Our target is a carrier domain-containing protein from Flavobacteriales: MKIEHFCELLQQELNEKTTITPDTHFKELESYGSLSAVLVMQLVENRFDVSLNPRSFRSINTIDDLVGAIGKEKFD

Our starting binder is an antibody Fv: VH: EVQLVQSGAEVKKPGASVKVSCKASGYLETPYIFHWVRQAPGQGLEWIGGIVPVLDFTKYRRKFQGRVTMTADTSTSTVYMELSSLRSEDTAVYYCTRDRNPKGLGIFAYWGQGTLVTVSS VL: DVQVTQSPSSLSASVGDRVTITCRSSQSVLVIYGSSLLSWYLHKPGKAPQLLIYGASSRASGVPDRFSGSGSGTDFTLTISSLQPEDFATYYCLQSTPSINTFGQGTKVEIK

Here is the predicted structure of the unmutated complex.
Amino acid sequence: MKIEHFCELLQQELNEKTTITPDTHFKELESYGSLSAVLVMQLVENRFDVSLNPRSFRSINTIDDLVGAIGKEKFD
Amino acid sequence: EVQLVQSGAEVKKPGASVKVSCKASGYLETPYIFHWVRQAPGQGLEWIGGIVPVLDFTKYRRKFQGRVTMTADTSTSTVYMELSSLRSEDTAVYYCTRDRNPKGLGIFAYWGQGTLVTVSS
Amino acid sequence: DVQVTQSPSSLSASVGDRVTITCRSSQSVLVIYGSSLLSWYLHKPGKAPQLLIYGASSRASGVPDRFSGSGSGTDFTLTISSLQPEDFATYYCLQSTPSINTFGQGTKVEIK
Repeated sequence: MKIEHFCELLQQELNEKTTITPDTHFKELESYGSLSAVLVMQLVENRFDVSLNPRSFRSINTIDDLVGAIGKEKFD
Repeated sequence: EVQLVQSGAEVKKPGASVKVSCKASGYLETPYIFHWVRQAPGQGLEWIGGIVPVLDFTKYRRKFQGRVTMTADTSTSTVYMELSSLRSEDTAVYYCTRDRNPKGLGIFAYWGQGTLVTVSS
Repeated sequence: DVQVTQSPSSLSASVGDRVTITCRSSQSVLVIYGSSLLSWYLHKPGKAPQLLIYGASSRASGVPDRFSGSGSGTDFTLTISSLQPEDFATYYCLQSTPSINTFGQGTKVEIK
């Protein structure tokens, strides 16, 4: 899928009203909460078959960081 | 079996702080969500905030922002809630609760026994 | 902020009665993976709250089938089809979002 579409899926998953871009610091959004991290990791596993390490998730702050952890080759 | 065991009752003066513990059975490496909920006398249940220990992430209800801190100690499988600048209206039973599992969404399935915190002059 | 209002605030009923409690949210309840983020709890004095219903309509393990939940959008209902003596309690709905959780004010059910 394209990175832009992934941003749209993340916006939906986070229940975020504003547009999310690859350089958005999504953990700083008011909509981001305790359930959000679990939902993001589940979305990544479901769409890309990648199990993100929870400890590695601590260092992921932007969608670009997340794309790097998934693998850039898995995007169009 | 999931068990959540909380620390004992506390009596505090206004302006003090209280730290309540919640020891969980099992290991905190799974991204489970722990929540704190309170009930003041004659009042309903009130969600305070949550912590995801493995992610070192917390979120608090805006009302408590600045007065509450939630932490975890993975070596003892324990989560904590500290409430500062106590007032008489903070007198309540404080519960820890854990979300069902990573597949359960916003489902407070497991509860500690509760900790009575009394704030009096 | 989301506001969650239960009604009635209290009721009295006899053993065997059908009891209905409503939960209304100021905003449409989120549906994630086909599950509404709306749950119901039973709370008795001196005891921890107990999960009854999750996903608006799914009974938690060990919950008797006289308890049922329904609803969508902003309006949700908990039904007790035949009230038993052990059902004397206060009932709460909980609306969840990814970041914030909001309880209703509670409904106290008293047995005549």

Every claim about binding here, like every structure, comes from computation rather than measurement. Binder residues carry H: or L: for the heavy or light chain, target residues have no prefix, and numbering is sequential along each chain.

The site centres on the target loop from E30 to S34 and the helix that follows. H:F57 and H:K59 hold the loop, H:I33 and L:P98 meet the helix, and H:L55 nestles among A37, M41, P54 and F57. Around the edges, H:E29 forms a salt bridge with R55, H:R62 pairs with E30, and CDR-L1 reaches E13 and N15. We compare each variant with the baseline, the best design so far.

Introducing H:F57I + H:K59Y is predicted to lower binding. In CDR-H2, isoleucine keeps only S34 of the Y32 to S34 stretch that phenylalanine covered. Tyrosine rests against S34 and L35, giving up lysine's hydrogen bonds to the E30 and Y32 backbone. Either change could loosen the hold on the loop.

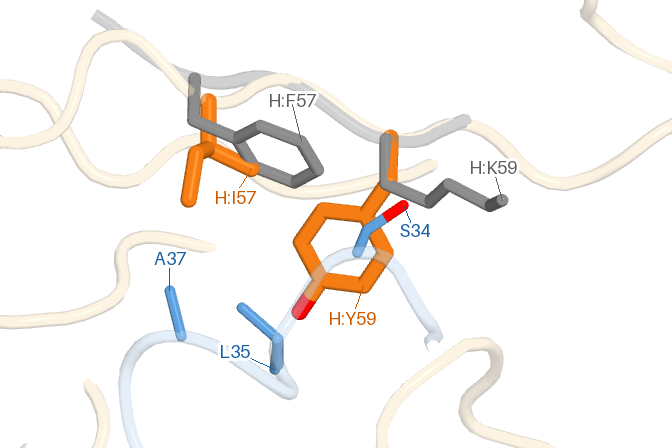
H:F57I + H:K59Y near S34, L35 and A37, with the old binder laid onto the new pose, old side chains gray, new ones orange and target residues blue. Dashes in these pictures mark polar contacts in a single prediction; only those that persist from model to model count as bonds in the text.

H:F57T + H:K103M yields a binder expected to grip the target far less firmly than the baseline. The variant cannot be placed reliably, so its contacts are unknown. H:K103 in CDR-H3 only grazed Q42, which makes the missing aromatic ring the likelier cause.

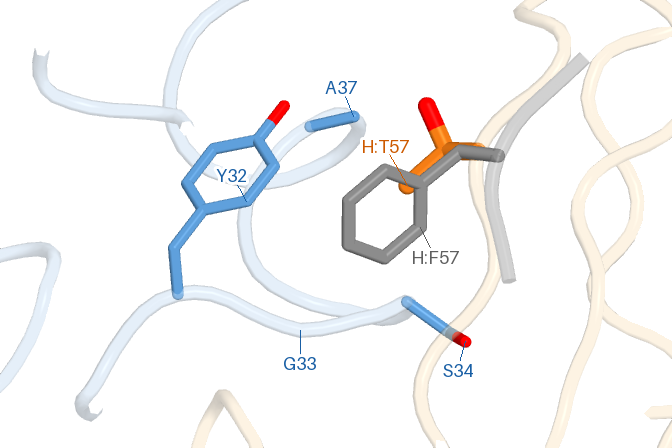
H:F57T beside Y32, G33, S34 and A37.

Variant H:I33L + L:L30G is computed to be affinity-lowering. In CDR-H1, leucine still meets S34 and L35, but its differently branched side chain misses V38. In CDR-L1, glycine has nothing to put against N15. Both mutations thin the packing, and either may be responsible.

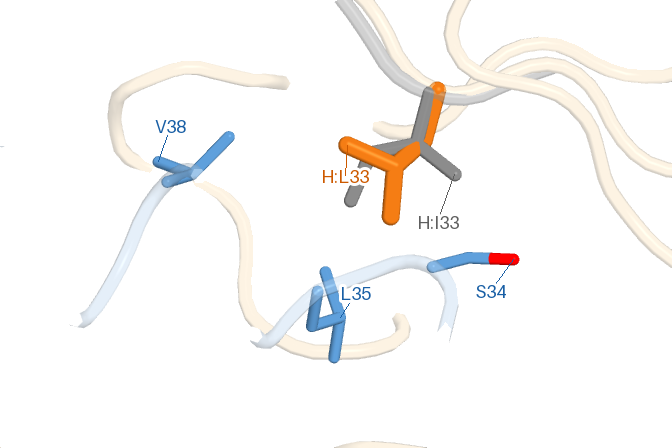
H:I33L with S34, L35 and V38.

In silico, H:V52E + H:D56G should lower affinity sharply. No dependable binding mode emerges. In the baseline's CDR-H2, H:V52 sits against S34 and H:D56 brushes R58. Burying a glutamate may be costly, and glycine may make the loop too flexible.

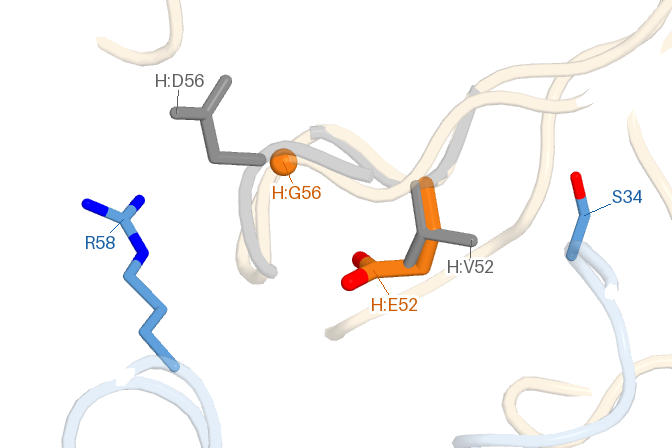
H:V52E + H:D56G near S34 and R58, with the variant laid onto the earlier design's pose.

Consider H:L55W + L:S99I, which greatly worsens predicted binding. The new arrangement is too uncertain to read, so we reason from the old one. Tryptophan may overfill the largely hydrophobic patch around M41 and P54, while isoleucine puts a bulkier, nonpolar group where CDR-L3 meets S31.

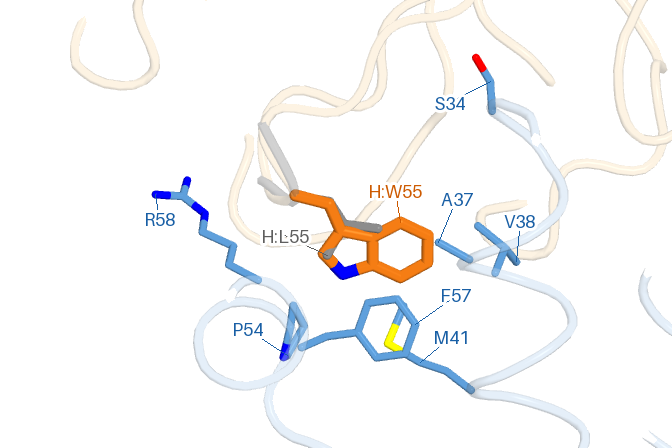
H:L55W laid onto the earlier design's pose, among S34, A37, V38, M41, P54, F57 and R58.

Predicted affinity after H:P53V + H:L105N is about unchanged. In CDR-H2, a glancing contact with R58 becomes a backbone hydrogen bond. In CDR-H3, leucine skimmed L35, L39 and Q42, and asparagine skims only L35. Elsewhere L:Y33 gains Q42, while contacts with V38, S34 and N15 drop away. Gains and losses seem to cancel, and we keep the baseline.

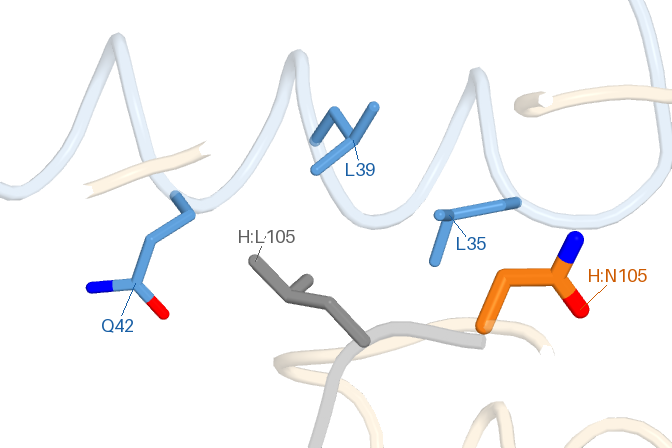
H:L105N near L35, L39 and Q42.

Introducing H:L55N + H:F57G is expected to cut binding severely. The binder's position becomes uncertain. A polar amide replaces the leucine facing M41 and P54, and the ring over Y32 to S34 disappears, so CDR-H2 plausibly loses much of its hydrophobic footing.

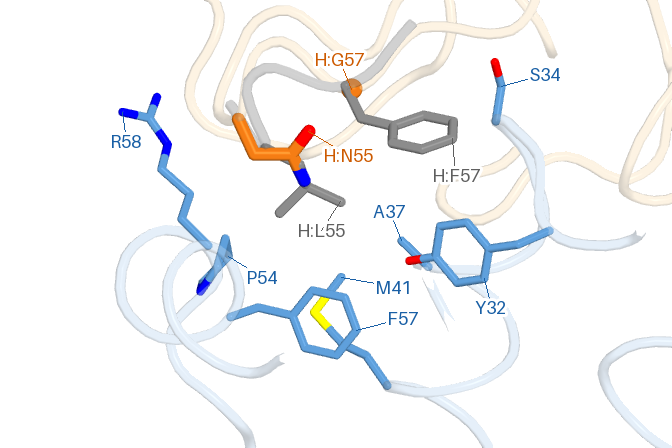
H:L55N + H:F57G laid onto the earlier design's pose, with Y32, S34, A37, M41, P54, F57 and R58.

H:G106D + L:L30Y yields a binder predicted to grip far more firmly than the baseline. Tyrosine keeps leucine's contact with N15 and adds a hydrogen bond to the E13 backbone, which a leucine side chain cannot make. In CDR-H3, glycine grazed L35 and aspartate finds no lasting partner. H:P102 takes over V38 from H:I33, and the backbone hydrogen bond from H:G50 to S34 goes. Tyrosine offers the more direct explanation, though aspartate may reshape its loop. Both enter the baseline.

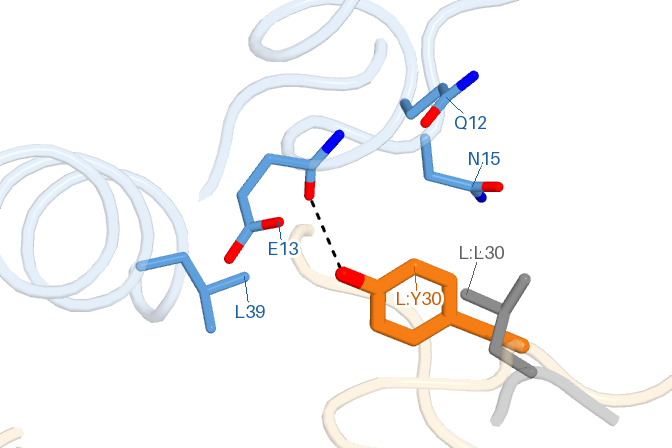
L:L30Y beside Q12, E13, N15 and L39.

Variant L:Y33R + L:S99Y is modelled as affinity-lowering. Arginine turns faint CDR-L1 contacts into a salt bridge with E13 and a hydrogen bond to Q42, and H:K103 gains a backbone hydrogen bond to Q42. However, L:Y99 stays against S31 without serine's hydrogen bond to its backbone. That loss, or the added bulk, may outweigh the attractive new contacts.

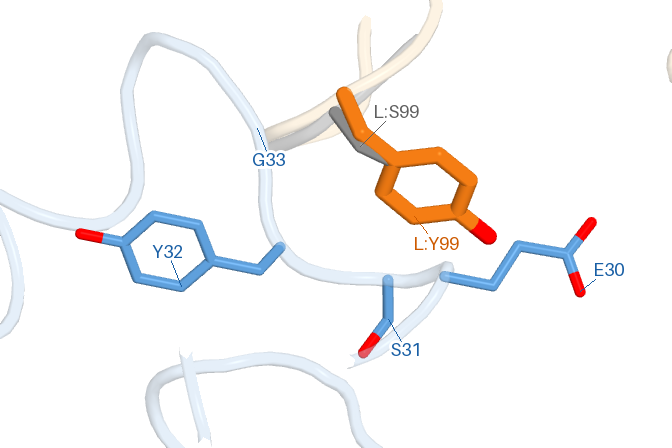
L:S99Y next to E30, S31, Y32 and G33.

In silico, H:P31G + L:S99R should reduce affinity steeply. We get no trustworthy picture of the complex. Proline lay against V38 and P54, and glycine removes both that surface and a restraint on CDR-H1. Arginine may also be too large for serine's place beside S31.

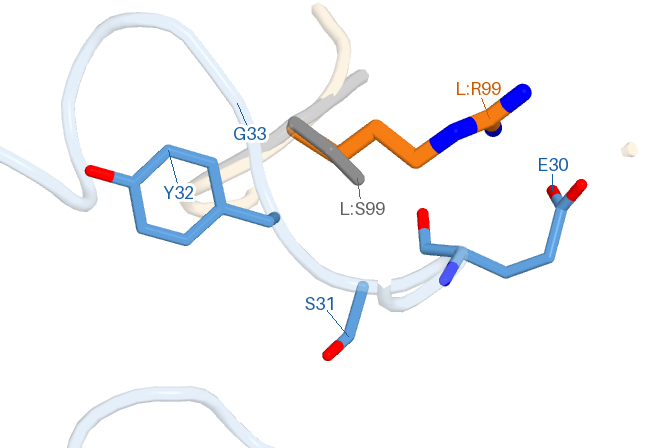
L:S99R with E30, S31, Y32 and G33.

Consider H:G50K + L:Y30A, which makes modelled binding much worse. The variant finds no convincing placement. Alanine cannot reproduce tyrosine's hydrogen bond to E13 and offers N15 little surface. Lysine, meanwhile, may crowd the spot where a CDR-H2 glycine just reached S34.

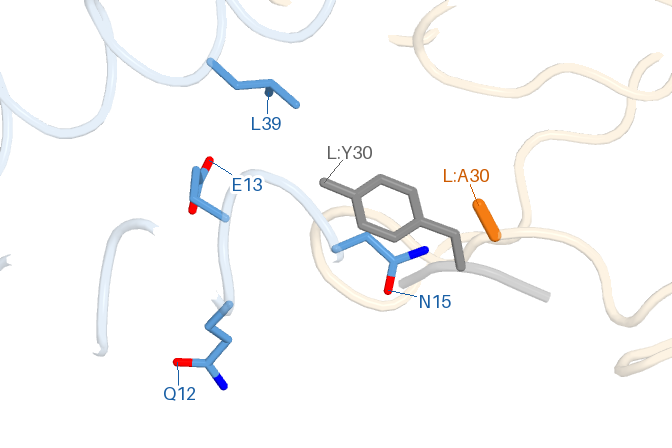
L:Y30A near Q12, E13, N15 and L39.

Computed affinity after H:L28T + H:N101I is improved. Neither old residue engaged the target consistently. Now H:T28 in CDR-H1 makes a backbone hydrogen bond to R55, and H:I101 in CDR-H3 lies against L35 and V38, a natural match of nonpolar side chains. Either could supply the gain, and we carry both forward.

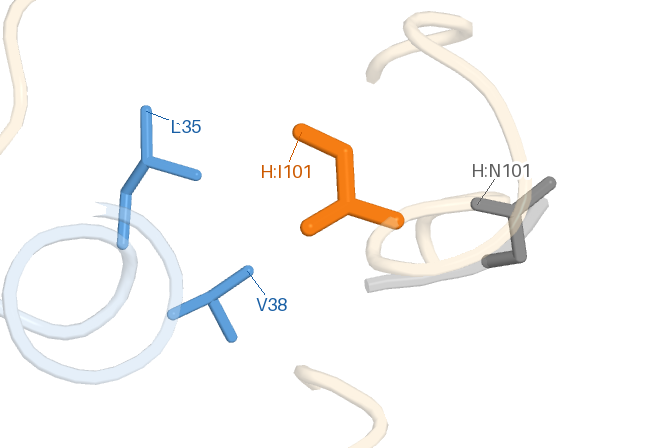
H:N101I beside L35 and V38.

Introducing H:E29F + H:I101T is predicted to weaken binding. Phenylalanine gives up the CDR-H1 salt bridge and merely brushes P54 and R55, while the hydrogen bond from H:T28 to R55 also goes. The smaller, more polar threonine lets go of L35 and V38. Lost charge pairing and lost packing may both matter.

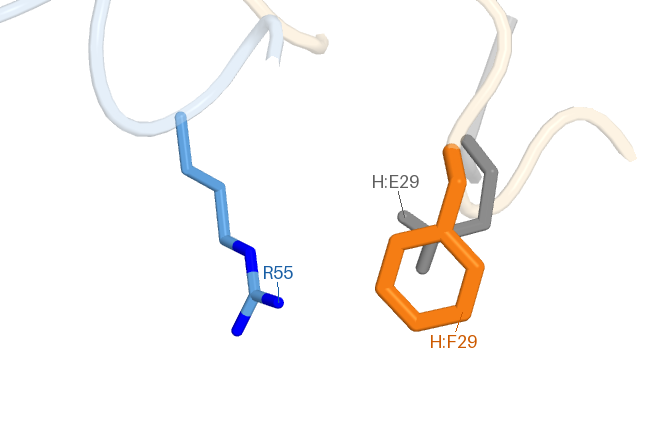
H:E29F next to R55.

H:E29Y + L:S99L yields a binder expected to hold on far less firmly than the baseline. Tyrosine loses the salt bridge and only grazes P54, and H:T28 releases R55. Leucine still meets S31, but neighbouring E30 loses its hydrogen bond from H:K59 and its salt bridge with H:R62. Disrupting both charged edges could explain the size of the drop.

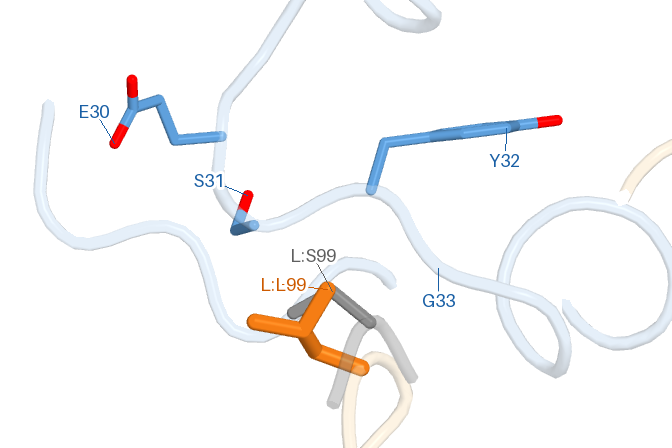
L:S99L alongside E30, S31, Y32 and G33.

Variant H:I33S + H:F57H is predicted to be affinity-lowering. Serine hardly reaches S34 and L35, where isoleucine sat snugly. Histidine keeps Y32 and G33 but misses S34, suggesting that a smaller, polar ring is an incomplete substitute. H:T28 also loses R55, and H:V54 loses P54.

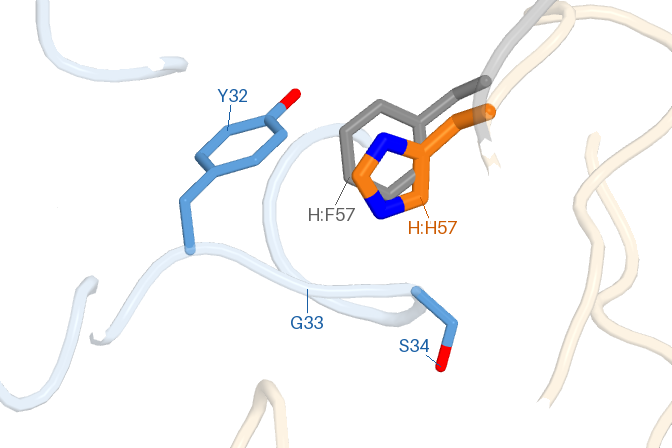
H:F57H with Y32, G33 and S34.

In silico, H:P31V + L:V31T should raise affinity. H:V31 meets V38 and P54 just as proline did, and neither L:V31 nor L:T31 holds a persistent contact. Nearby in CDR-L1, L:I32 shifts from L39 to E13, while H:T28 loses R55 and H:I101 loses L35. These contacts do not explain the gain. Both mutations join the baseline.

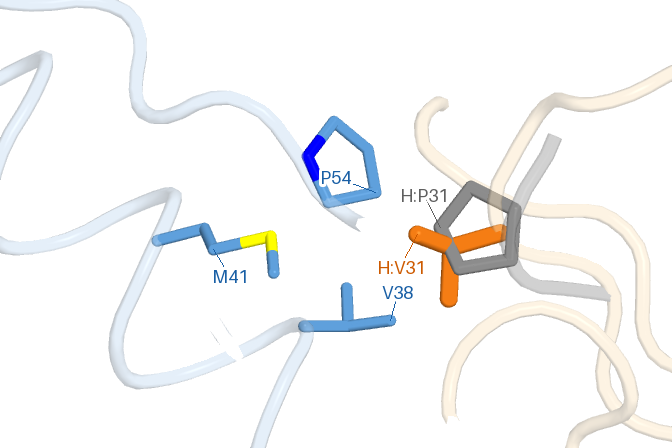
H:P31V near V38, M41 and P54.

That gives us the best design overall, carrying H:L28T + H:P31V + H:N101I + H:G106D + L:L30Y + L:V31T. It is predicted to bind far better than the start, with a confidently modelled interface.

Here is its sequence: VH: EVQLVQSGAEVKKPGASVKVSCKASGYTETVYIFHWVRQAPGQGLEWIGGIVPVLDFTKYRRKFQGRVTMTADTSTSTVYMELSSLRSEDTAVYYCTRDRIPKGLDIFAYWGQGTLVTVSS VL: DVQVTQSPSSLSASVGDRVTITCRSSQSVYTIYGSSLLSWYLHKPGKAPQLLIYGASSRASGVPDRFSGSGSGTDFTLTISSLQPEDFATYYCLQSTPSINTFGQGTKVEIK

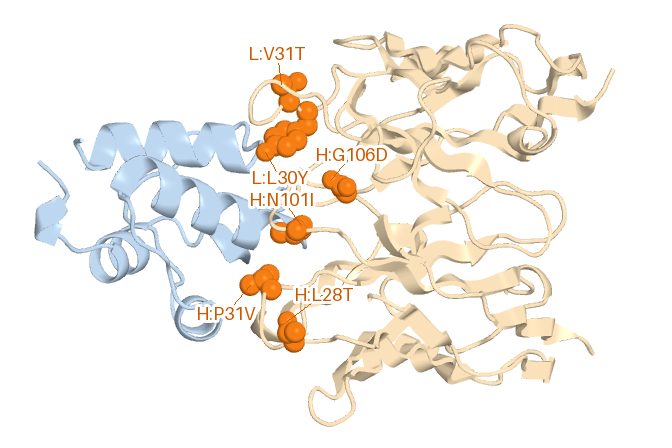
The whole final complex, with the target pale blue, the binder pale orange and side chains that differ from the start as orange spheres.

So what does this target want? The mutations come in pairs, so each preference is an inference. The predictions favor phenylalanine at H:57 over the Y32 to S34 loop, with lysine at H:59 bonding to the target backbone. They favor medium-sized nonpolar side chains on the helices: leucine at H:55 against P54 and F57, isoleucine at H:33 against L35, isoleucine at H:101 against V38, and valine or proline at H:31 between V38 and P54.

At the edges, they favor complementary charges, H:E29 for R55 and H:R62 for E30, and a tyrosine at L:30 that both covers N15 and bonds to the E13 backbone. They keep tyrosine at L:33 and a small serine at L:99 beside S31. L:P98 and H:V54 add backbone hydrogen bonds, though neither position is varied.

The predictions argue against shrinking H:F57 or L:Y30, enlarging L:S99, trading H:E29 for an aromatic, putting a bulky or polar residue at H:55, and adding charge at H:50 or H:52 next to S34.